Our target is the ribosomal processing cysteine protease Prp from Spirochaetota, and our starting design is a 93-residue minibinder.

Target sequence: MIRLSLRLRADGCLRGFSASGHAGTGPRGRDPLCAAVTVLLRTTARLLAAQPDLEVSGEAPAEGEMRLLLEPPPEKRKDWVRGVTATLVAGLADLDREFPGRLKLEVGEEGNGT

Starting binder: SKELLDAVKNFLFGGDDDDLDNEEQLKLLEELVKQLPPEEQEEYNIVVNILKKVAEKIKDDPAVRKGFADFIRPVMTAVFMMILEDADADDDS

In silico complex, binder last:
Amino acid sequence: MIRLSLRLRADGCLRGFSASGHAGTGPRGRDPLCAAVTVLLRTTARLLAAQPDLEVSGEAPAEGEMRLLLEPPPEKRKDWVRGVTATLVAGLADLDREFPGRLKLEVGEEGNGT
Amino acid sequence: SKELLDAVKNFLFGGDDDDLDNEEQLKLLEELVKQLPPEEQEEYNIVVNILKKVAEKIKDDPAVRKGFADFIRPVMTAVFMMILEDADADDDS
């Protein structure tokens, strides 16, 4: 089972995520669903980390484990960050719907912070 | 296949205009994924199908379309590089 916890700010920008259990067990050590989750998470992390005006921290402490934190983006970048966030959230939600029992997906708004 | 790879190369690296909309970019990505060996295609077929559904959900929100479009490019680049690596490995060595 893949466990995914995403936290969104009130403005819809990604605050961060924690993911585990997406290491494949299929042929060549891969499971297509686990690999697709990995593509979505790594693409998000790489894309955000490539932005010089965003503050991103992340780690992959073991195979099939990944965490990411994104500091509040500048106001001018929030539309873009919302688009990346919406892509990730909707994509994972659709995987959860299409592969029932394979993902434990939690999406919460943790942000009432300062 | 050769025409497809040239089109992708032009899109990713060719001085870039944003003439392709999100749906056209996804079609190009889908065709590019078909160039992978079957065992490498499965994860990207899942990703492409998910991205198609996301594109339908956000098409009425112009504020977020830019972030979605920029999500497609790194996925397409990754697939393109995998195709180049597979072609190199598929040579007589």

The binder meets the target with its third and fourth helices. Along helix 3, I46 and V47 rest on the target's A36, I50 lies against G91, D94 and L95, and K53 and K57 form salt bridges with the target's E98 and D94. On helix 4, F71 sits among the target's L40, T43, T44 and T87, while D70 hydrogen-bonds to its W80.

Every structure here is predicted, and every effect on binding is a judgment computed from the modelled interface, not a measurement. Each variant is built on the best design so far, the baseline, and compared with it. Substitutions always refer to the binder.

## Variant 1: P74M+A78E

P74 rests on the target's T43, and A78 has no steady partner. With both replaced, the modelled interface improves greatly, and this becomes the baseline. M74 reaches beyond T43 to the target's R46 and L47, while E78 forms salt bridges with its R42 and R46. Added nonpolar contact, complementary charge and removing a proline from a helix could all contribute.

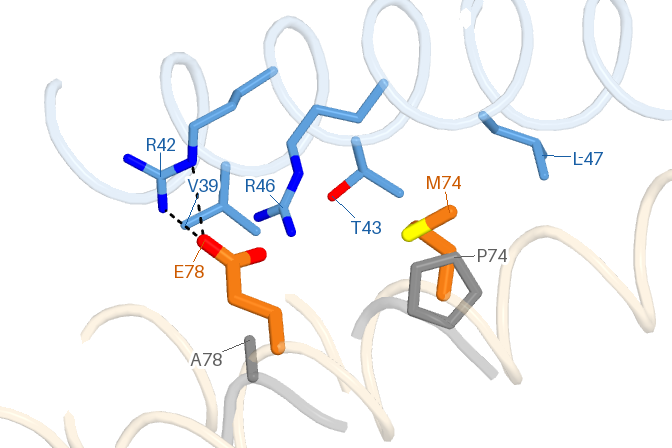
P74M+A78E beside the target's R42, T43, R46 and L47, with old side chains gray, new ones orange and target residues blue. Each close-up shows one of several predicted models, with close polar atoms joined by dashes; the text follows the consensus of the predictions, so the two can differ.

## Variant 2: E39Y+K57H+D70E

E39 makes a backbone hydrogen bond to the target's R30, K57 now only grazes its A90, and D70 touches L47 and hydrogen-bonds to W80. Predicted binding is reduced. Y39 lies against R30 without the hydrogen bond, H57 finds no steady partner, and E70 keeps the aspartate's contacts. The lost bond may matter, but we cannot separate the substitutions.

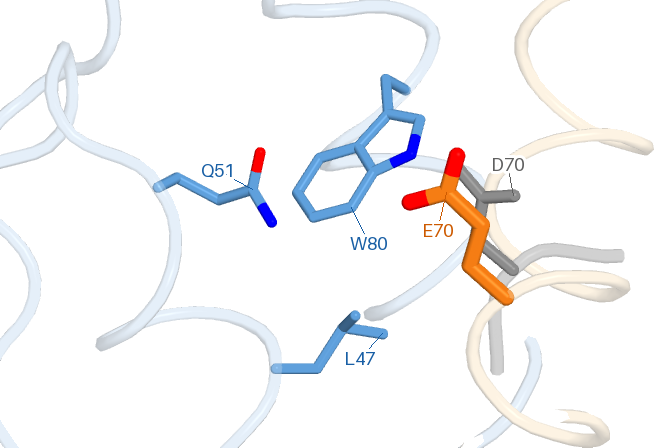
D70E near the target's L47 and W80.

## Variant 3: I50V+V64K

I50 contacts the target's G91, D94 and L95, and V64 its R82 and G83. The modelled interface improves, so we carry both substitutions forward. The smaller V50 no longer touches D94, which gains a salt bridge with the binder's K53, and K64 extends to the target's A86. Although the binder's E43 loses a salt bridge to R30, the exchange seems favorable, perhaps because valine leaves room around D94.

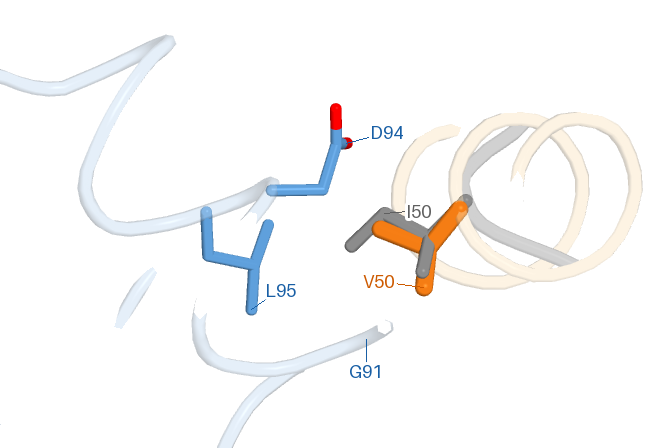
I50V against the target's G91, D94 and L95.

## Variant 4: V47E+G67Y

V47 sits on the target's A36 and V39, and G67 lightly brushes its L47, W80, G83 and V84. Here the modelled interface deteriorates sharply. E47 puts a charge on a nonpolar patch. Y67 presses against the target's D79, W80 and G83, while the binder's A63 and K64 lose contacts, suggesting that the ring pushes the helix away. Either could be costly.

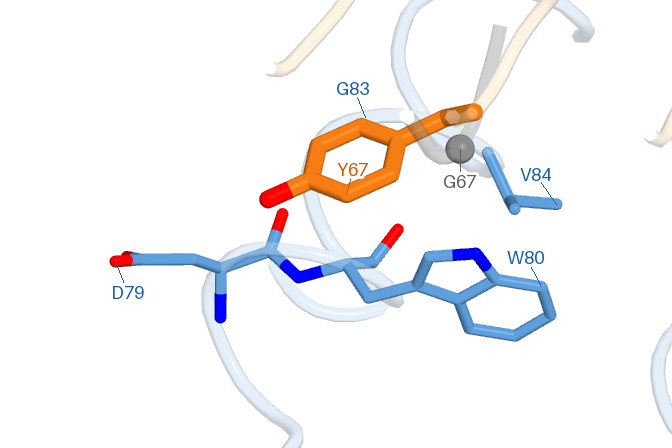
G67Y beside the target's D79, W80, G83 and V84.

## Variant 5: Y44F+A63Y+F68Y

Y44, A63 and F68 touch the target's V39, D79 and T87, respectively. Predicted binding is essentially unchanged, and the baseline stays. Each replacement keeps the same partner, so the hydroxyl at 44 appears dispensable, and there seems to be spare room at 63 and 68.

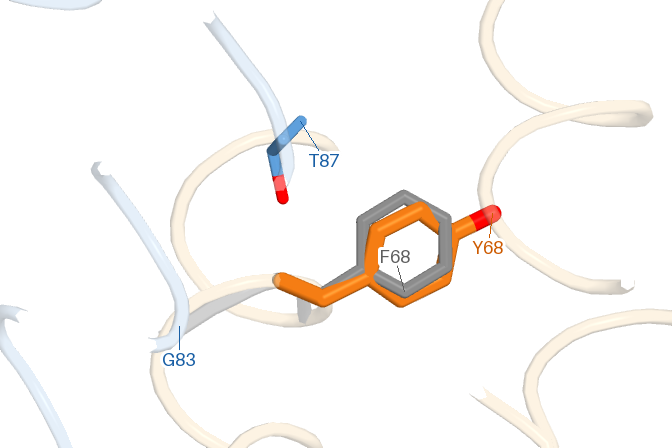
F68Y near the target's G83 and T87.

## Variant 6: E42Q+K66E

E42 leans on the target's P32, and K66 on its W80. The modelled interface holds about steady. Q42 still meets P32, whereas E66 hardly reaches W80. Neither original charge seems important, since one is removed and the other reversed.

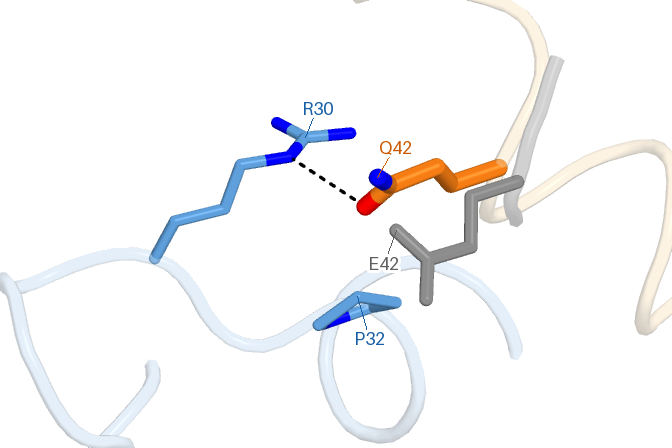
E42Q beside the target's R30 and P32.

## Variant 7: L51M+D70M

L51 just grazes the target's T87, and D70 holds its hydrogen bond to the target's W80. This pair reduces predicted binding. M51 has no steady contact, and M70 still lies against L47 and W80 but loses the bond. Methionine is a poor acceptor for the tryptophan ring NH, a plausible cause, though L51M may share in the loss.

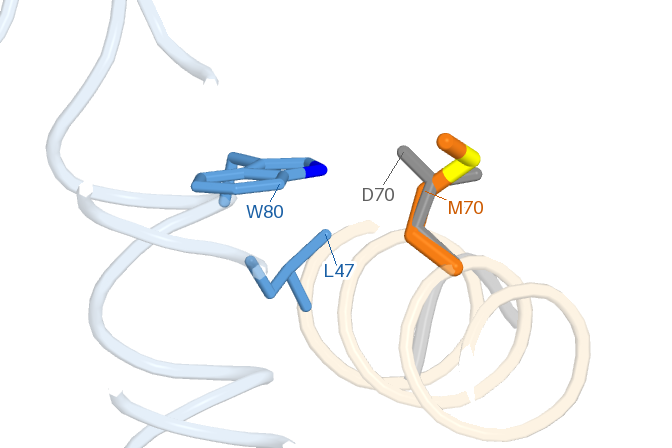
D70M next to the target's L47 and W80.

## Variant 8: M74Y+E78T

M74 covers the target's T43, R46 and L47, and E78 pairs with its R42. Predicted binding comes out about the same. Y74 retains R46 and L47, while T78 gives up the salt bridge and only skims R46. That bridge is evidently not essential, at least with tyrosine at 74.

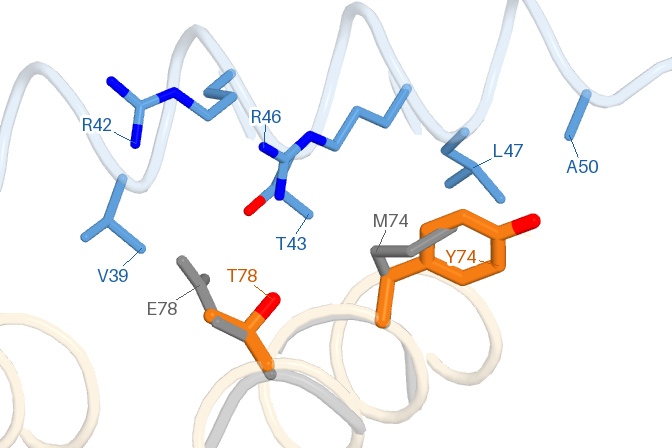
M74Y+E78T facing the target's R42, T43, R46 and L47.

## Variant 9: E43D+A63M

E43 contacts the target's A35, and A63 its D79. We see no real change in predicted binding. D43 and M63 keep those partners, so a shorter acid appears acceptable at 43, and position 63 again accepts extra bulk without benefit.

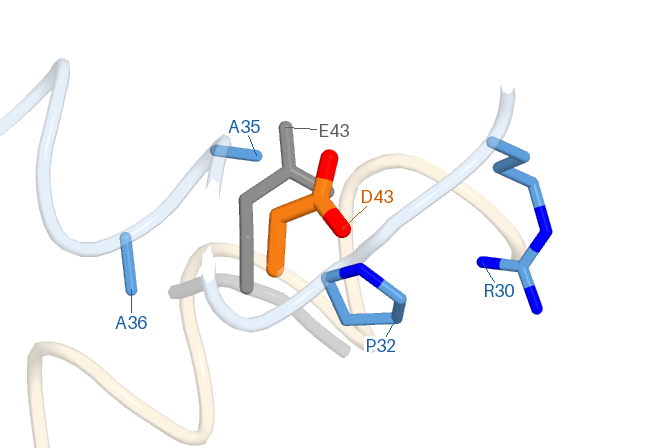
E43D near the target's R30, P32, A35 and A36.

## Variant 10: K66H+G67L

K66 rests on the target's W80, with G67 close to the same stretch of helix. Predicted binding is greatly reduced. H66 loses steady contact, L67 meets W80 and G83, and the binder's V54, A63 and K64 all lose contacts. Because weakening the contact at 66 was tolerated in variant 6, the likelier cause is leucine wedging the helices apart.

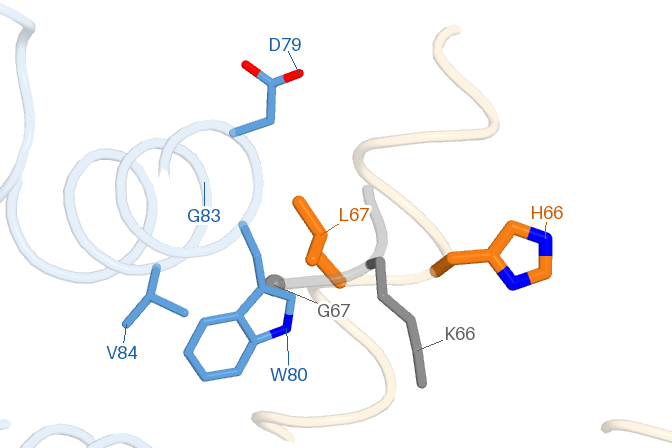
K66H+G67L beside the target's D79, W80, G83 and V84.

## Variant 11: K66R+D70S

Both K66 and D70 touch the target's W80, the aspartate through a hydrogen bond. The result is a modelled interface on a par with the baseline. R66 makes only glancing contact, but S70 preserves the bond and the packing on the target's L47. Position 70 apparently does not need a negative charge.

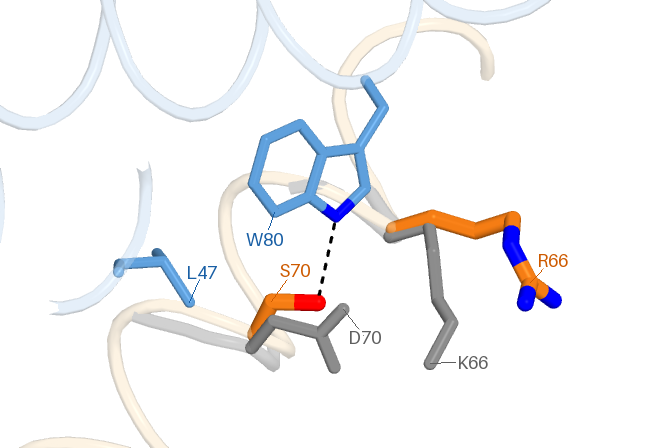
K66R+D70S around the target's L47 and W80.

## Variant 12: G67N+F71H

G67 faces the target's W80 and G83, and F71 nestles among its L40, T43, T44, L47 and T87. The modelled interface deteriorates severely. N67 hydrogen-bonds to the backbone of W80, and H71 to T43. However, histidine loses L40 and T87, and the binder's A63 and K64 pull away. The new bonds probably cannot repay the lost packing.

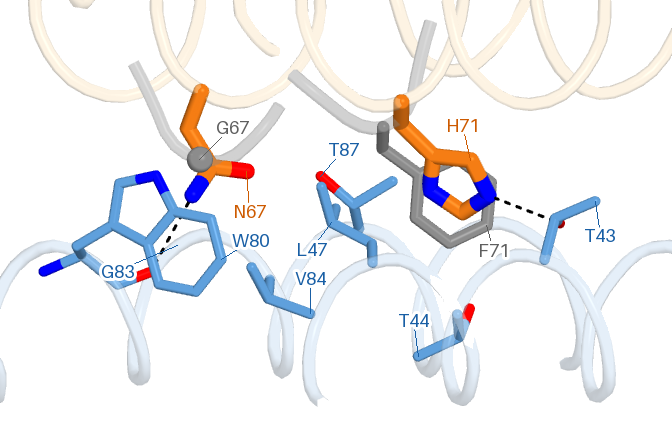
G67N+F71H among the target's T43, T44, L47, W80, G83 and T87.

## Variant 13: V54M+F71Q

V54 lies on the target's T87 and A90, and F71 occupies the site we have just seen. Predicted binding is reduced by a wide margin. M54 keeps the valine's partners, but Q71 retains only T87 and a hydrogen bond to the target's T44. This points to the missing phenyl ring, whose broad nonpolar surface an amide cannot replace.

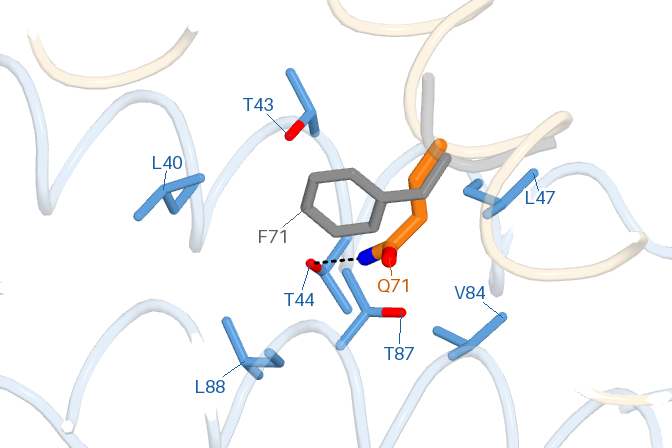
F71Q near the target's L40, T43, T44, L47 and T87.

## Variant 14: A63S+D70T

A63 touches the target's D79, while D70 contacts its L47 and W80. These substitutions leave predicted binding roughly unchanged. S63 stays on D79, and T70 loses L47 but still hydrogen-bonds to W80. As with serine, a small hydroxyl side chain seems able to stand in for aspartate.

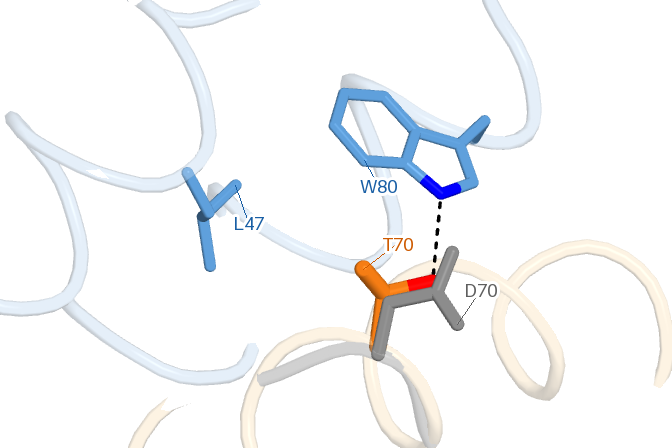
D70T beside the target's L47 and W80.

## Variant 15: E42W+V47M

E42 sits against the target's P32, and V47 against its A36 and V39. The modelled interface deteriorates. W42 spreads onto the target's R30 and D31, and M47 reaches L40, but the binder's I46 loses A36. The added bulk may disturb a snug fit, so more contact need not help.

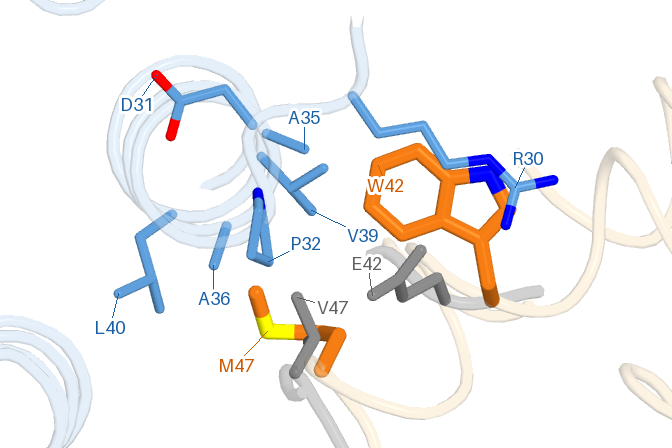
E42W+V47M along the target's R30, P32, A36, V39 and L40.

## Variant 16: K2S+I58L+F68M

K2, on helix 1, has no steady target contact, I58 only brushes the target's A86, and F68 rests on its T87. Predicted binding is improved, giving us a new baseline. L58 settles onto A86, M68 keeps T87, and S2 still has no partner. The binder's E43 also gains the target's P32. A better nonpolar fit around A86 and T87 is plausible, though no substitution is tested alone.

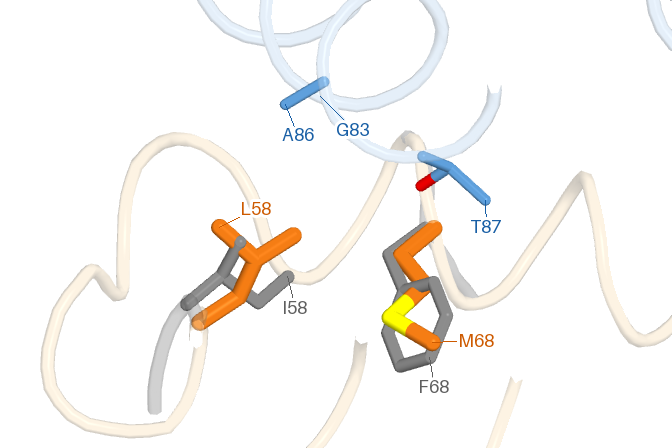
I58L+F68M against the target's G83, A86 and T87.

## Variant 17: Y44K+L51Y

Y44 covers the target's V39, and L51 is just within reach of its T87. Predicted binding is sharply reduced. K44 nearly loses V39. Y51 contacts the target's L40, T87 and G91 and hydrogen-bonds to the T87 backbone, but the binder's E43, V54 and L58 each lose a partner. Crowding at 51, loss of the ring at 44, or both may be responsible.

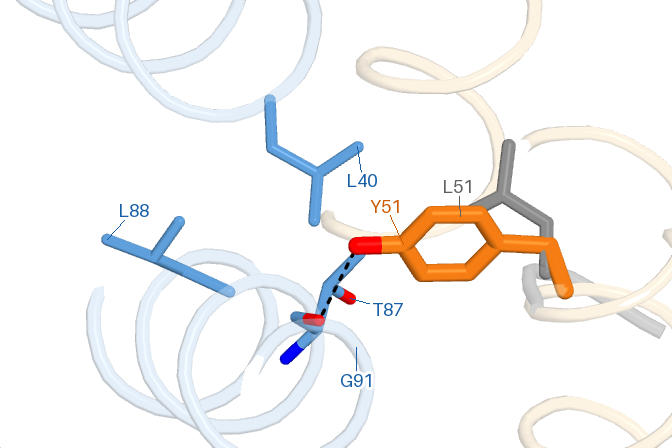
L51Y among the target's L40, T87, L88 and G91.

## Variant 18: Y44F+V50I+D70N

Y44 touches the target's V39, V50 its G91 and L95, and D70 hydrogen-bonds to its W80. Together, the substitutions make the modelled interface deteriorate. F44 keeps V39, as it did harmlessly in variant 5. I50 returns to the target's D94, whose salt bridge shifts from the binder's K53 to K57, and N70 loses the bond to W80. Positions 50 and 70 are therefore the likelier causes.

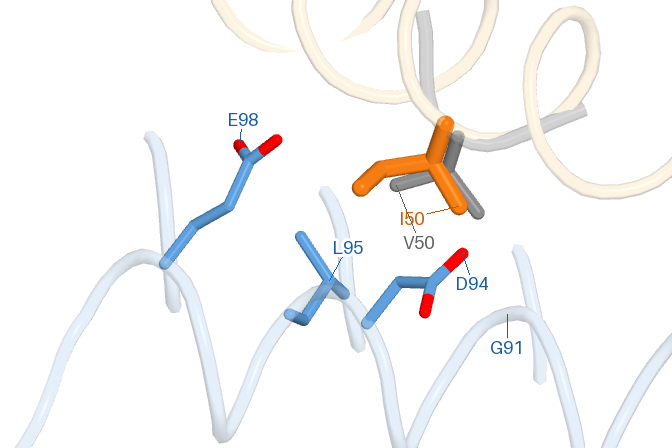
V50I near the target's G91, D94, L95 and E98.

## Variant 19: G67K+D70Y

G67 lies close to the target's W80 and G83, and D70 contacts its L47 and W80. The modelled interface deteriorates markedly. K67 presses on W80 and G83, Y70 loses both L47 and the hydrogen bond, and the binder's L58, A63 and K64 shed contacts. Once more, a side chain at 67 seems to hold the helices apart.

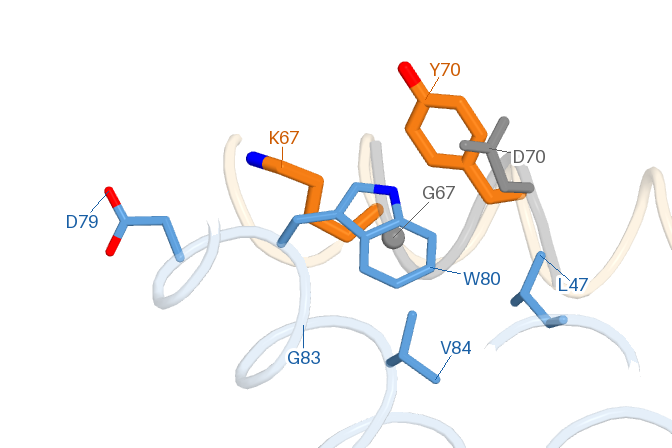
G67K+D70Y beside the target's L47, D79, W80 and G83.

## What the target wants

The best design overall is variant 16, which carries K2S+I50V+I58L+V64K+F68M+P74M+A78E. Its interface is confidently modelled, and its predicted binding is greatly improved over the start.

Final binder: SSELLDAVKNFLFGGDDDDLDNEEQLKLLEELVKQLPPEEQEEYNIVVNVLKKVAEKLKDDPAKRKGMADFIRMVMTEVFMMILEDADADDDS

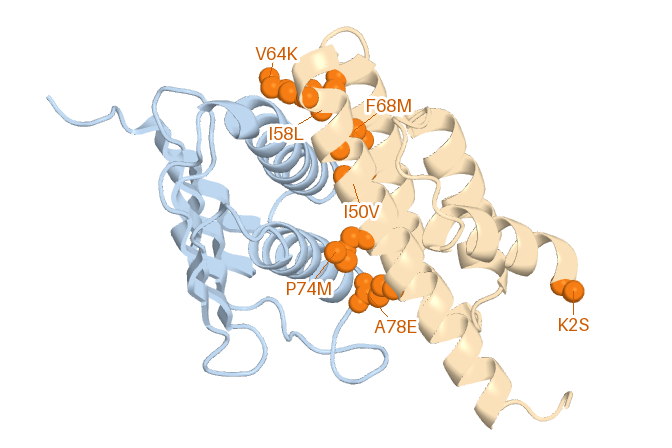
The final complex, with the target pale blue, the binder pale orange and side chains that differ from the start as orange spheres.

Because substitutions came in groups, these preferences are inferences. On binder helix 4, the predictions favor phenylalanine at 71, among the target's L40, T43, T44, L47 and T87, and glycine at 67, facing its W80 and G83. Position 70 suits a short side chain that hydrogen-bonds to W80: aspartate, serine or threonine. Methionine at 74 with glutamate at 78 fits the target's R42 to L47 stretch, and tyrosine with threonine does about as well.

On helix 3, they favor an aromatic ring at 44 over the target's V39, compact valines at 47 and 50, and K53 paired with the target's D94 and E98. The binder's L58, K64 and M68 cover the target's A86 and T87, while positions 63 and 66 appear permissive.

The predictions argue against any of the tested side chains at 67, polar replacements at 71, charge or extra bulk at 47, larger residues at 51, and losing the hydrogen bond to W80. They consistently favor keeping the helices closely packed over adding contacts that displace their neighbors.